# Fitting an antibody to Endoribonuclease L-PSP

The starting design is an antibody Fv that sits against helices and neighbouring loops of Endoribonuclease L-PSP from Rhizorhabdus wittichii.

Target: MISGPGVALENPAGVHAPAGQYSHVATVAAGSELIYFAGQVGARADGELEHGFEAQVRRTFENLFALLEAKGLSPANLVRLNYYLTAVDQAGELRRIRRDYLPDPAPATTALVVQLLDPAWLFEMDAVAVRPLA

Starting design: VH: DVQLQESGPGLVKPSQSLSLTCSVTGYPPPGYYTWSWIRQFPGNKLEWMGYIDSLGDIFFNPSLKSRFSITRDTSKNQFFLKLNSVTTEDTATYYCTRLELKNEYREFWGQGTSVTVSS VL: DIQLTQTTSSLSASLGDRVTISCRASQDVELNLNWYQQKPDGTVKLLIYYTSNLASGVPSRFTASGSGRDYSLAISNLEQEDIATYFCQQTPSLPPTFGGGTKLEIK

The two are predicted to dock like this:
């Protein structure tokens, strides 16, 4: 029997149900290794940026998931995601696209509208995952 | 679960092109996945030929140089191998594979299709 | 290319035994080492990914370990269904490469 992914995801009573694919609380098991991923953007391996919001979001998820694969992890090991949008009207498209990628249950998550360091970047995402060691 | 099936000719003449199809069934999930071609020579040696990712980017074994290409038809859940200018050294069993990363790490292999290159 | 060497090409054991299959890489593969099982009918499945992670549906009598250039697969309480050839594979360096295989037979 494979033990759990090293993180417990839950929505405690007394707080509104999540409005989307995320959990209110992520608890990392004792003895687990925390793995932090730098922010990913919609750039291909050659450095060329994808054109348009959806293409950049999908490339961003692809880049994060390639990093998960390289570390022997799966999306079930995700603890935390931060989404960085550049406009409020992007939120609906992000919610649609992320259904293709997010695990069930989904990690604790924040989404913000911000100014990114390159104006051509329409989306950025960073993540924390856990490797269970016990 | 996802199932993979290779199809194509079992016999190809030297200097011609080899074309194979991999068909994917069983409700393959969207998101992060890669489709690969791997071949097994007589004597059991396995060689990775290349893959195409979910966004259409292709990566291939440099040993195949410009002879090898992969394409796909996402509407039919099929992906294709083309190997040009074959020689008897391309005689092998050809497998297609699919790696998926949604909730868990999953990798599926077809049953393989035998290809002989002979005059 | 990274070469993977499985020095034992075939191995015989009895039901219930424990066996170990080795794989040595020509350079550090940073834990990105997988194991595959190929049954006599040609069917292949992933057993282990990233050194020691069991793939879905693989019995816990399969274990694996390693670091750097040296990796191993162990099978405890051998069963008839374990008759197969076992291959290691490294994945992070392009092209991914495979070991030459170790054929396991049950006496």
């Amino acid at each position: 029997m494979i033990s759990g992914p090293g993180v417990a995801l839950e929505n405690p009573a007394g707080v509104h149900a999540p409005a989307g694919q995320y959990s209110h609380v992520a608890t990392v098991a004792a003895g687990s290794e925390l793995i932090y991923f730098a922010g990913q953007v919609g750039a291909r391996a050659d450095g060329e940026l994808e054109h348009g919001f959806e293409a950049q979001v999908r490339r961003t998820f692809e880049n994060l998931f390639a990093l998960l694969e390289a570390k022997g992890l799966s999306p079930a090991n995700l603890v935390r995601l931060n989404y960085y949008l550049t406009a409020v009207d992007q939120a609906g498209e992000l919610r649609r696209i992320r259904r293709d990628y997010l695990p069930d249950p989904a990690p604790a998550t924040t989404a913000l509208v911000v100014q990114l360091l390159d104006p051509a970047w329409l989306f950025e995402m960073d993540a924390v995952a856990v490797r269970p060691l016990a | 679960d996802v199932q993979l099936q290779e199809s194509g000719p079992g016999l190809v003449k030297p200097s011609q092109s080899l074309s194979l199809t991999c068909s994917v069934t069983g409700y393959p999930p969207p998101g992060y996945y890669t489709w690969s071609w791997i071949r097994q020579f007589p004597g059991n040696k396995l060689e990775w030929m290349g893959y195409i990712d979910s966004l259409g980017d292709i990566f291939f074994n440099p040993s195949l140089k410009s002879r090898f290409s992969i394409t796909r038809d996402t509407s039919k859940n099929q992906f294709f191998l083309k190997l040009n200018s074959v020689t008897t050294e391309d005689t092998a069993t050809y497998y297609c594979t699919r790696l998926e990363l949604k909730n868990e790490y999953r990798e599926f292999w077809g049953q393989g299709t035998s290809v002989t290159v002979s005059s | 290319d990274i070469q993977l060497t499985q020095t034992t090409s075939s191995l015989s054991a009895s039901l219930g035994d424990r066996v170990t299959i080795s794989c040595r890489a020509s350079q550090d593969v940073e834990l990105n080492l997988n194991w595959y099982q190929q049954k006599p009918d040609g069917t292949v499945k992933l057993l282990i990914y990233y050194t020691s992670n069991l793939a879905s549906g693989v019995p816990s009598r399969f274990t694996a370990s390693g670091s750097g250039r040296d990796y191993s697969l162990a099978i405890s309480n051998l069963e008839q269904e374990d008759i197969a050839t076992y291959f290691c594979q490294q994945t992070p360096s392009l092209p991914p490469t495979f070991g030459g295989g170790t054929k396991l037979e049950i006496k």

Nothing here is measured: the structures are predictions, and every outcome is inferred from them. Antibody residues carry HC or LC for the heavy or light chain, numbered sequentially along each. Unprefixed residues are the target's.

HC Tyr32 lies across Glu62, Phe65 and Ala66 and hydrogen-bonds to Glu69. CDR-H2 meets the charged patch of Arg58, Arg59 and Glu62, while CDR-H3 stretches from Glu69 toward Pro103. The light chain covers the turn around Gly72. A mutation carries forward only if its variant becomes the running best.

## 1. HC E104L

What happens when HC E104L trades an acid for a hydrophobic side chain? Predicted affinity falls. The CDR-H3 glutamate only grazes Ser74, and leucine finds no steady partner. HC Lys102 also loses its hydrogen bond to the Asp100 backbone, so the cost may be indirect.

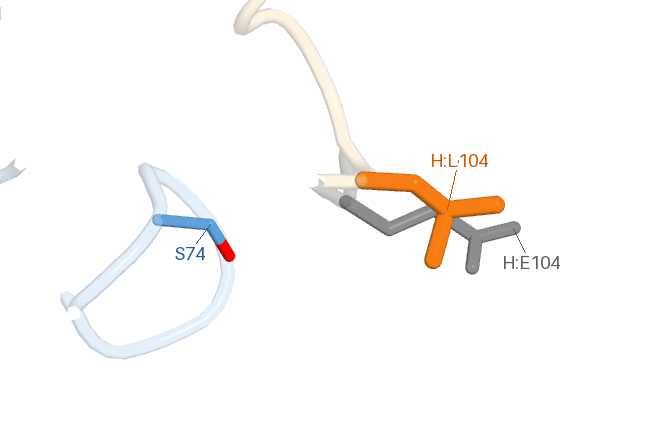
HC E104L beside Ser74, with the old side chain gray, the new one orange and the target blue. Here and below, any dashes link polar atoms that lie close in one sampled model; the description keeps to bonds found in a majority of the models.

## 2. LC Y50E

Can LC Y50E put a carboxylate in place of a CDR-L2 ring? The calculation strongly disfavors it. Tyrosine rests against Lys71, Gly72 and Arg131, whereas the variant cannot be placed reliably. Those basic neighbours might seem to invite an acid, but the ring's packing appears to matter more.

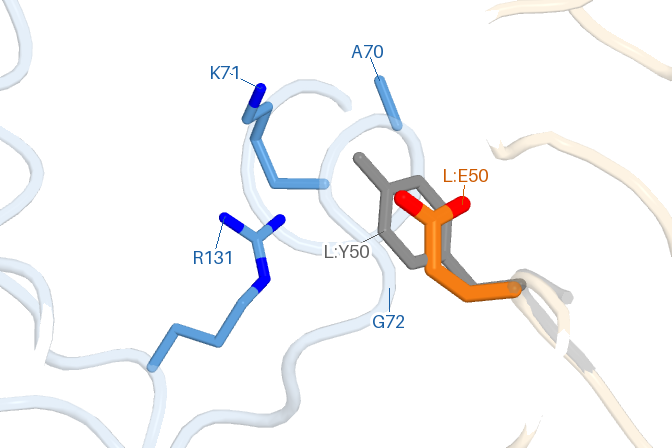
LC Y50E with Ala70, Lys71, Gly72 and Arg131.

## 3. HC D57T, HC K102S, LC P92A

How do HC D57T, HC K102S and LC P92A fare together? By the model, binding becomes far less likely. Beforehand, HC Asp57 forms a salt bridge with Arg59, HC Lys102 hydrogen-bonds to the backbone of target Arg99 and Asp100, and LC Pro92 has no lasting contact. Afterward the pose is uncertain. Lost charge and reach are plausible causes, though no mutation can be singled out.

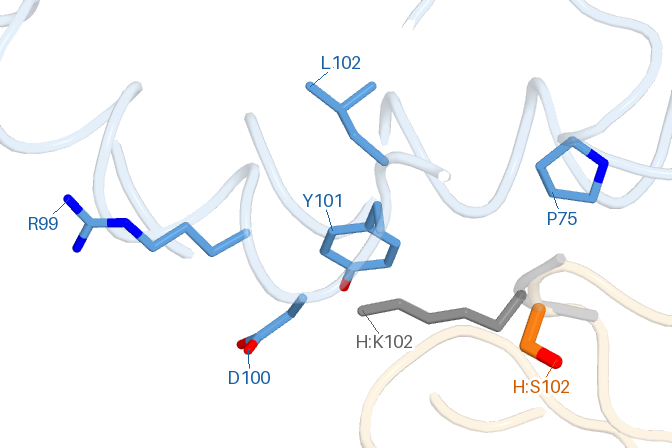
HC K102S near target Arg99, Asp100 and Tyr101.

## 4. HC G31R, HC Y32D, HC Y105H

What about HC G31R and HC Y32D in CDR-H1, joined by HC Y105H? Predicted affinity drops sharply, and no dependable complex emerges. HC Gly31 and HC Tyr105 only brush the target, but HC Tyr32 covers the helix and bonds to Glu69. Aspartate would replace that ring with negative charge near Glu62 and Glu69, a likely problem, although the other mutations may contribute.

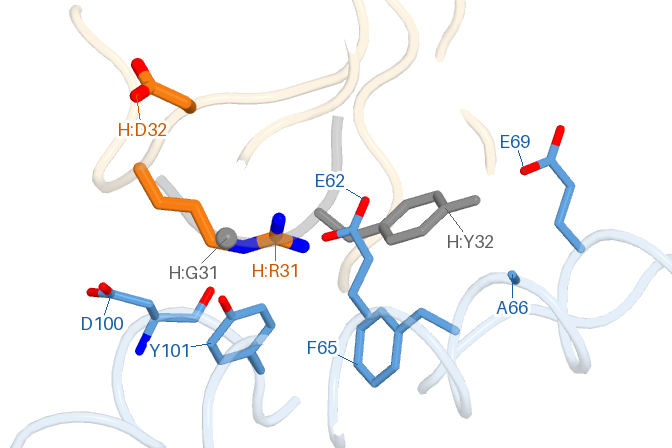
HC Y32D and HC G31R, laid onto the earlier pose, near Glu62, Phe65, Glu69 and Asp100.

## 5. HC L55Y

Is there room in CDR-H2 for HC L55Y? This mutation is predicted to be very harmful. Leucine nestles against Arg58, Arg59 and Glu62, whose side chains offer nonpolar stems beneath their charges. With tyrosine the model finds no convincing arrangement, perhaps because the rigid ring fits poorly.

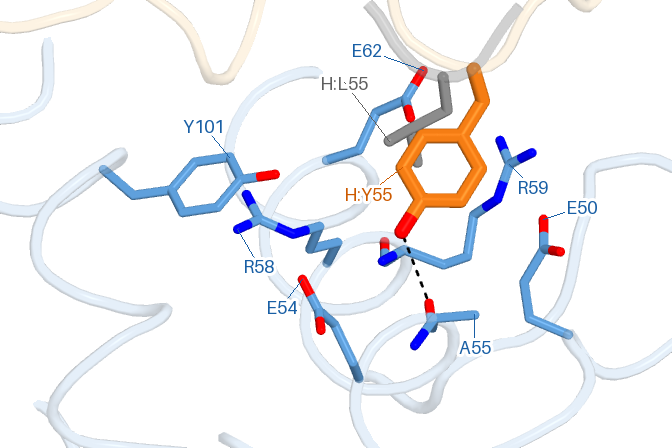
HC L55Y among Arg58, Arg59, Glu62 and their neighbours.

## 6. HC P30G, HC N103T, HC Y105F

Where do HC P30G, HC N103T and HC Y105F lead? The calculation disfavors the trio. Glycine retains little of proline's contact with Asp100. Threonine keeps the backbone hydrogen bond to Ser74 but gives up asparagine's contacts with Pro103 and Asp104, while phenylalanine settles against Glu69.

Elsewhere, HC Asp57 and HC Phe59 pick up Arg44 and Ala45, but HC Asp57 loses its bridge to Arg59, and HC Lys102 its bond to target Arg99. The losses seem to outweigh the gains.

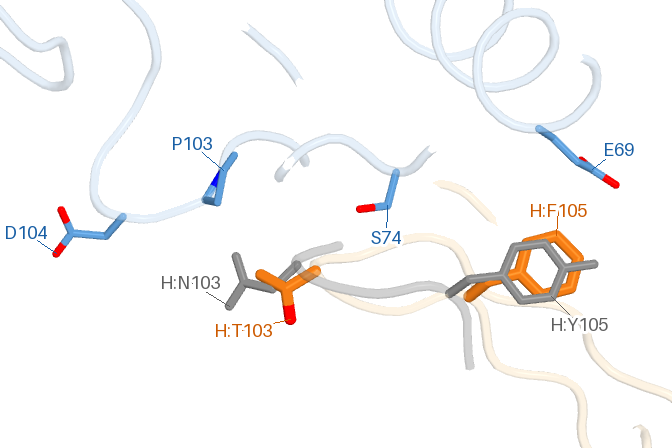
HC N103T and HC Y105F with Glu69, Ser74, Pro103 and Asp104.

## 7. HC S54P

What does HC S54P do to CDR-H2? It makes binding much less likely in the model. Serine hydrogen-bonds to Glu62, and the proline variant has no trustworthy pose. Proline cannot donate a hydrogen bond and restricts the backbone, either of which could matter.

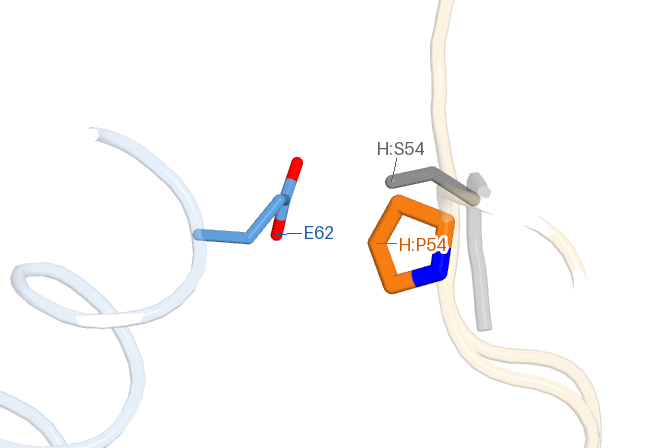
HC S54P beside Glu62.

## 8. LC Y50I

Can an aliphatic side chain stand in for the ring, as in LC Y50I? Predicted affinity declines. Isoleucine touches Ala70 and Gly72 but misses Lys71 and Arg131. The heavy chain gains contacts with Tyr101 and Glu69, yet hydrogen bonds from LC Asn32 to Ala70 and HC Lys102 to Asp100 disappear. Hydrophobicity alone apparently cannot replace tyrosine's reach.

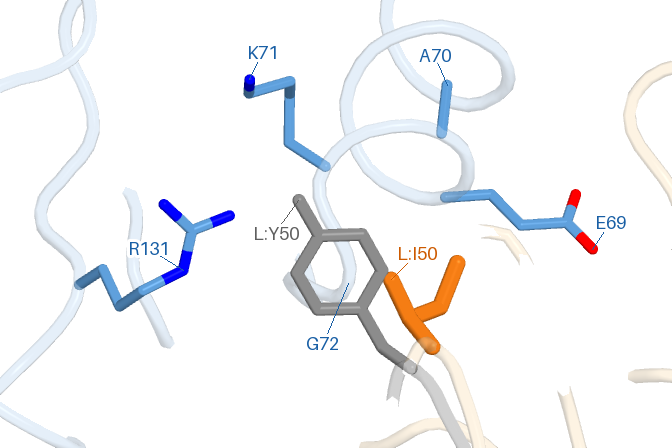
LC Y50I with Ala70, Lys71, Gly72 and Arg131.

## 9. HC S54E

How is the acid of HC S54E received? It is heavily disfavored by the calculation, which cannot settle on a pose. Where serine donates a hydrogen bond to Glu62, glutamate would probably bring crowding and charge repulsion.

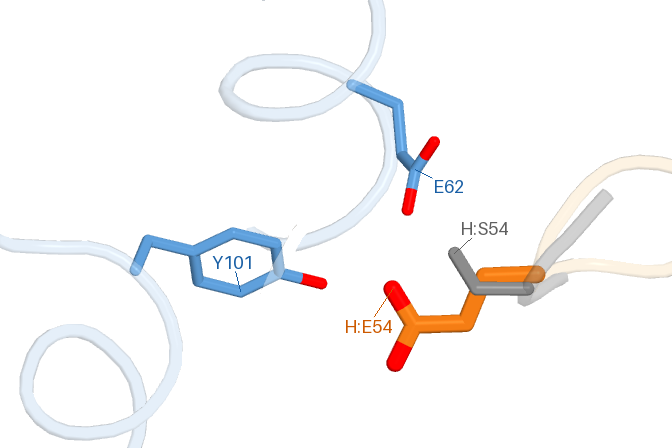
HC S54E with Glu62 and Tyr101.

## 10. HC S54R

And the opposite charge, HC S54R? Predicted affinity falls steeply. Arginine could in principle replace serine's bond to Glu62 with a salt bridge, but no reliable complex appears. Size may count for more than charge here.

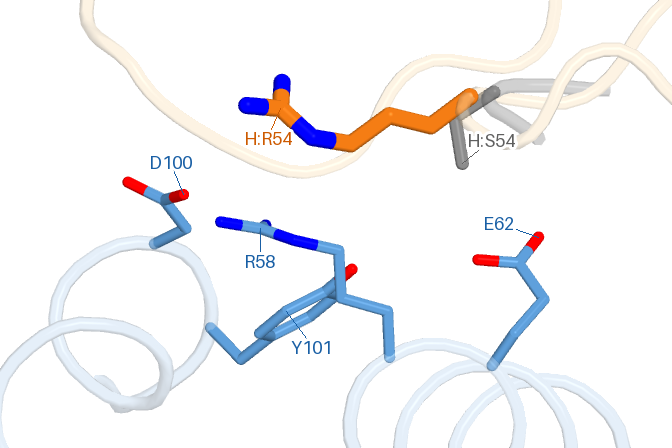
HC S54R with Arg58, Glu62, Asp100 and Tyr101.

## 11. HC L99R, HC N103Y, HC E104N

What follows when CDR-H3 takes HC L99R, HC N103Y and HC E104N? Predicted affinity rises, and this variant becomes the running best. Where leucine simply leans on Glu69, HC Arg99 forms a salt bridge. HC Tyr103 keeps the contact with Pro103 without the old hydrogen bonds, and HC Asn104 still just skims Ser74.

HC Lys102 gains packing against Tyr101 and Pro103 but loses its bond to Asp100, and HC Asp53 loses its bridge to Arg59. The new charge pair is an attractive explanation, but the credit belongs to the set.

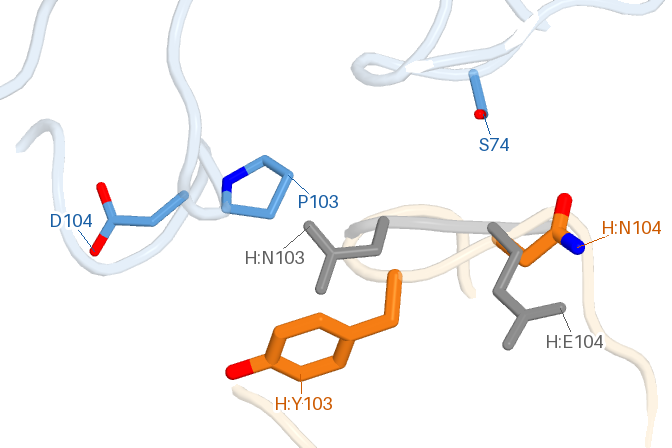
HC N103Y and HC E104N with Ser74, Pro103 and Asp104.

## 12. HC L55M, HC L101A, LC Y50G

How does that design respond to HC L55M, HC L101A and LC Y50G? The combination is predicted to do great harm. Methionine keeps leucine's partners and adds Glu50. Alanine, however, holds Pro75 while losing Phe65 and Ser74, and glycine reduces tyrosine's packing to a faint touch on Gly72. Other contacts come and go, but the stripped side-chain surface is the likeliest cause.

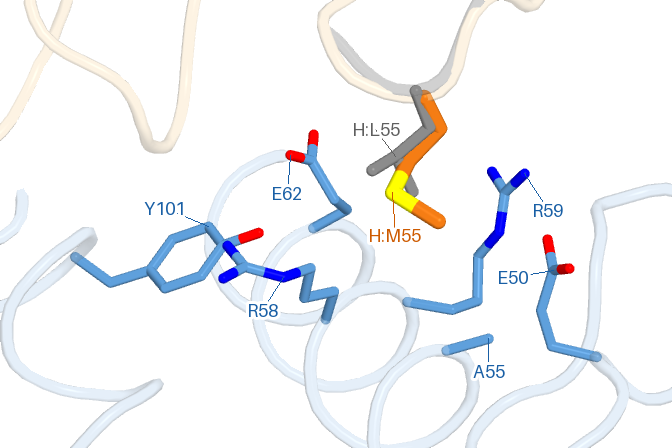
HC L55M near Glu50, Arg58, Arg59 and Glu62.

## 13. HC S54K

Does a slimmer cation, HC S54K, suit Glu62? The model rates this variant far less likely to bind. Serine's hydrogen-bonding hydroxyl is gone and the placement is unresolved, which suggests that lysine is also too long.

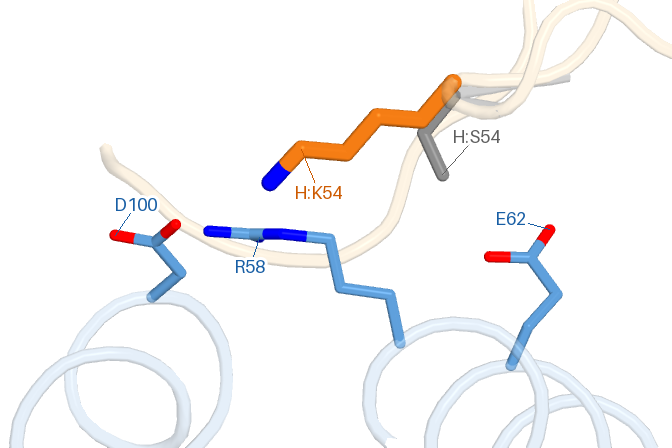
HC S54K, laid onto the earlier pose, with Arg58, Glu62 and Asp100.

## 14. HC D53R

What if HC D53R reverses the charge next door? The calculation favors it, and it joins the running best. The aspartate, no longer paired with Arg59, sits near the like charge of Glu62. Arginine only brushes Glu62 and Ala66, so relief of repulsion is a reasonable reading. Packing also appears between HC Arg99 and Glu69, and between LC Tyr49 and Gly72.

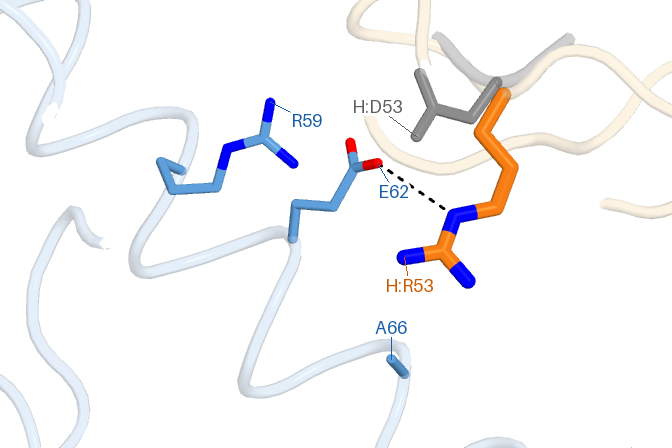
HC D53R with Arg59, Glu62 and Ala66.

## 15. HC S54T

What does HC S54T do by keeping the hydroxyl and adding a methyl? Predicted affinity falls. Threonine makes only glancing contact with Glu62, without serine's hydrogen bond, possibly because branching turns the hydroxyl away.

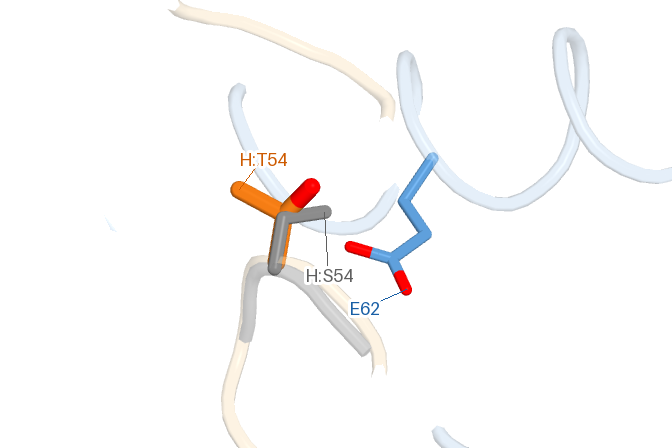
HC S54T beside Glu62.

## What the target wants

The best design overall carries HC D53R, HC L99R, HC N103Y and HC E104N. The calculation strongly favors it over the start and models its interface with confidence.

Final design: VH: DVQLQESGPGLVKPSQSLSLTCSVTGYPPPGYYTWSWIRQFPGNKLEWMGYIRSLGDIFFNPSLKSRFSITRDTSKNQFFLKLNSVTTEDTATYYCTRRELKYNYREFWGQGTSVTVSS VL: DIQLTQTTSSLSASLGDRVTISCRASQDVELNLNWYQQKPDGTVKLLIYYTSNLASGVPSRFTASGSGRDYSLAISNLEQEDIATYFCQQTPSLPPTFGGGTKLEIK

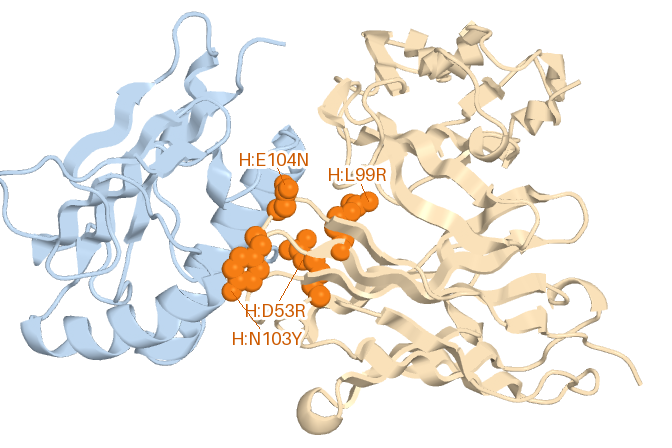
The final complex, with the target pale blue, the binder pale orange and the mutated side chains as orange spheres.

The predictions favor a binder that complements the acidic helix face: HC Tyr32 across it, HC Arg99 paired with Glu69, and HC Arg53 in place of an acid near Glu62. They prefer the small donor HC Ser54 to every alternative tried, with HC Leu55 against the charged residues' stems and HC Asp57 paired with Arg59.

Farther along, the favored design keeps hydrophobic HC Leu101 on Phe65, long HC Lys102 reaching the backbone of target Arg99, HC Tyr103 on Pro103, and aromatic LC Tyr50 spanning Lys71, Gly72 and Arg131. The calculations argue against shrinking the packing side chains, putting tyrosine in place of HC Leu55, or replacing a well-fitted residue with a charge merely because an opposite charge lies nearby.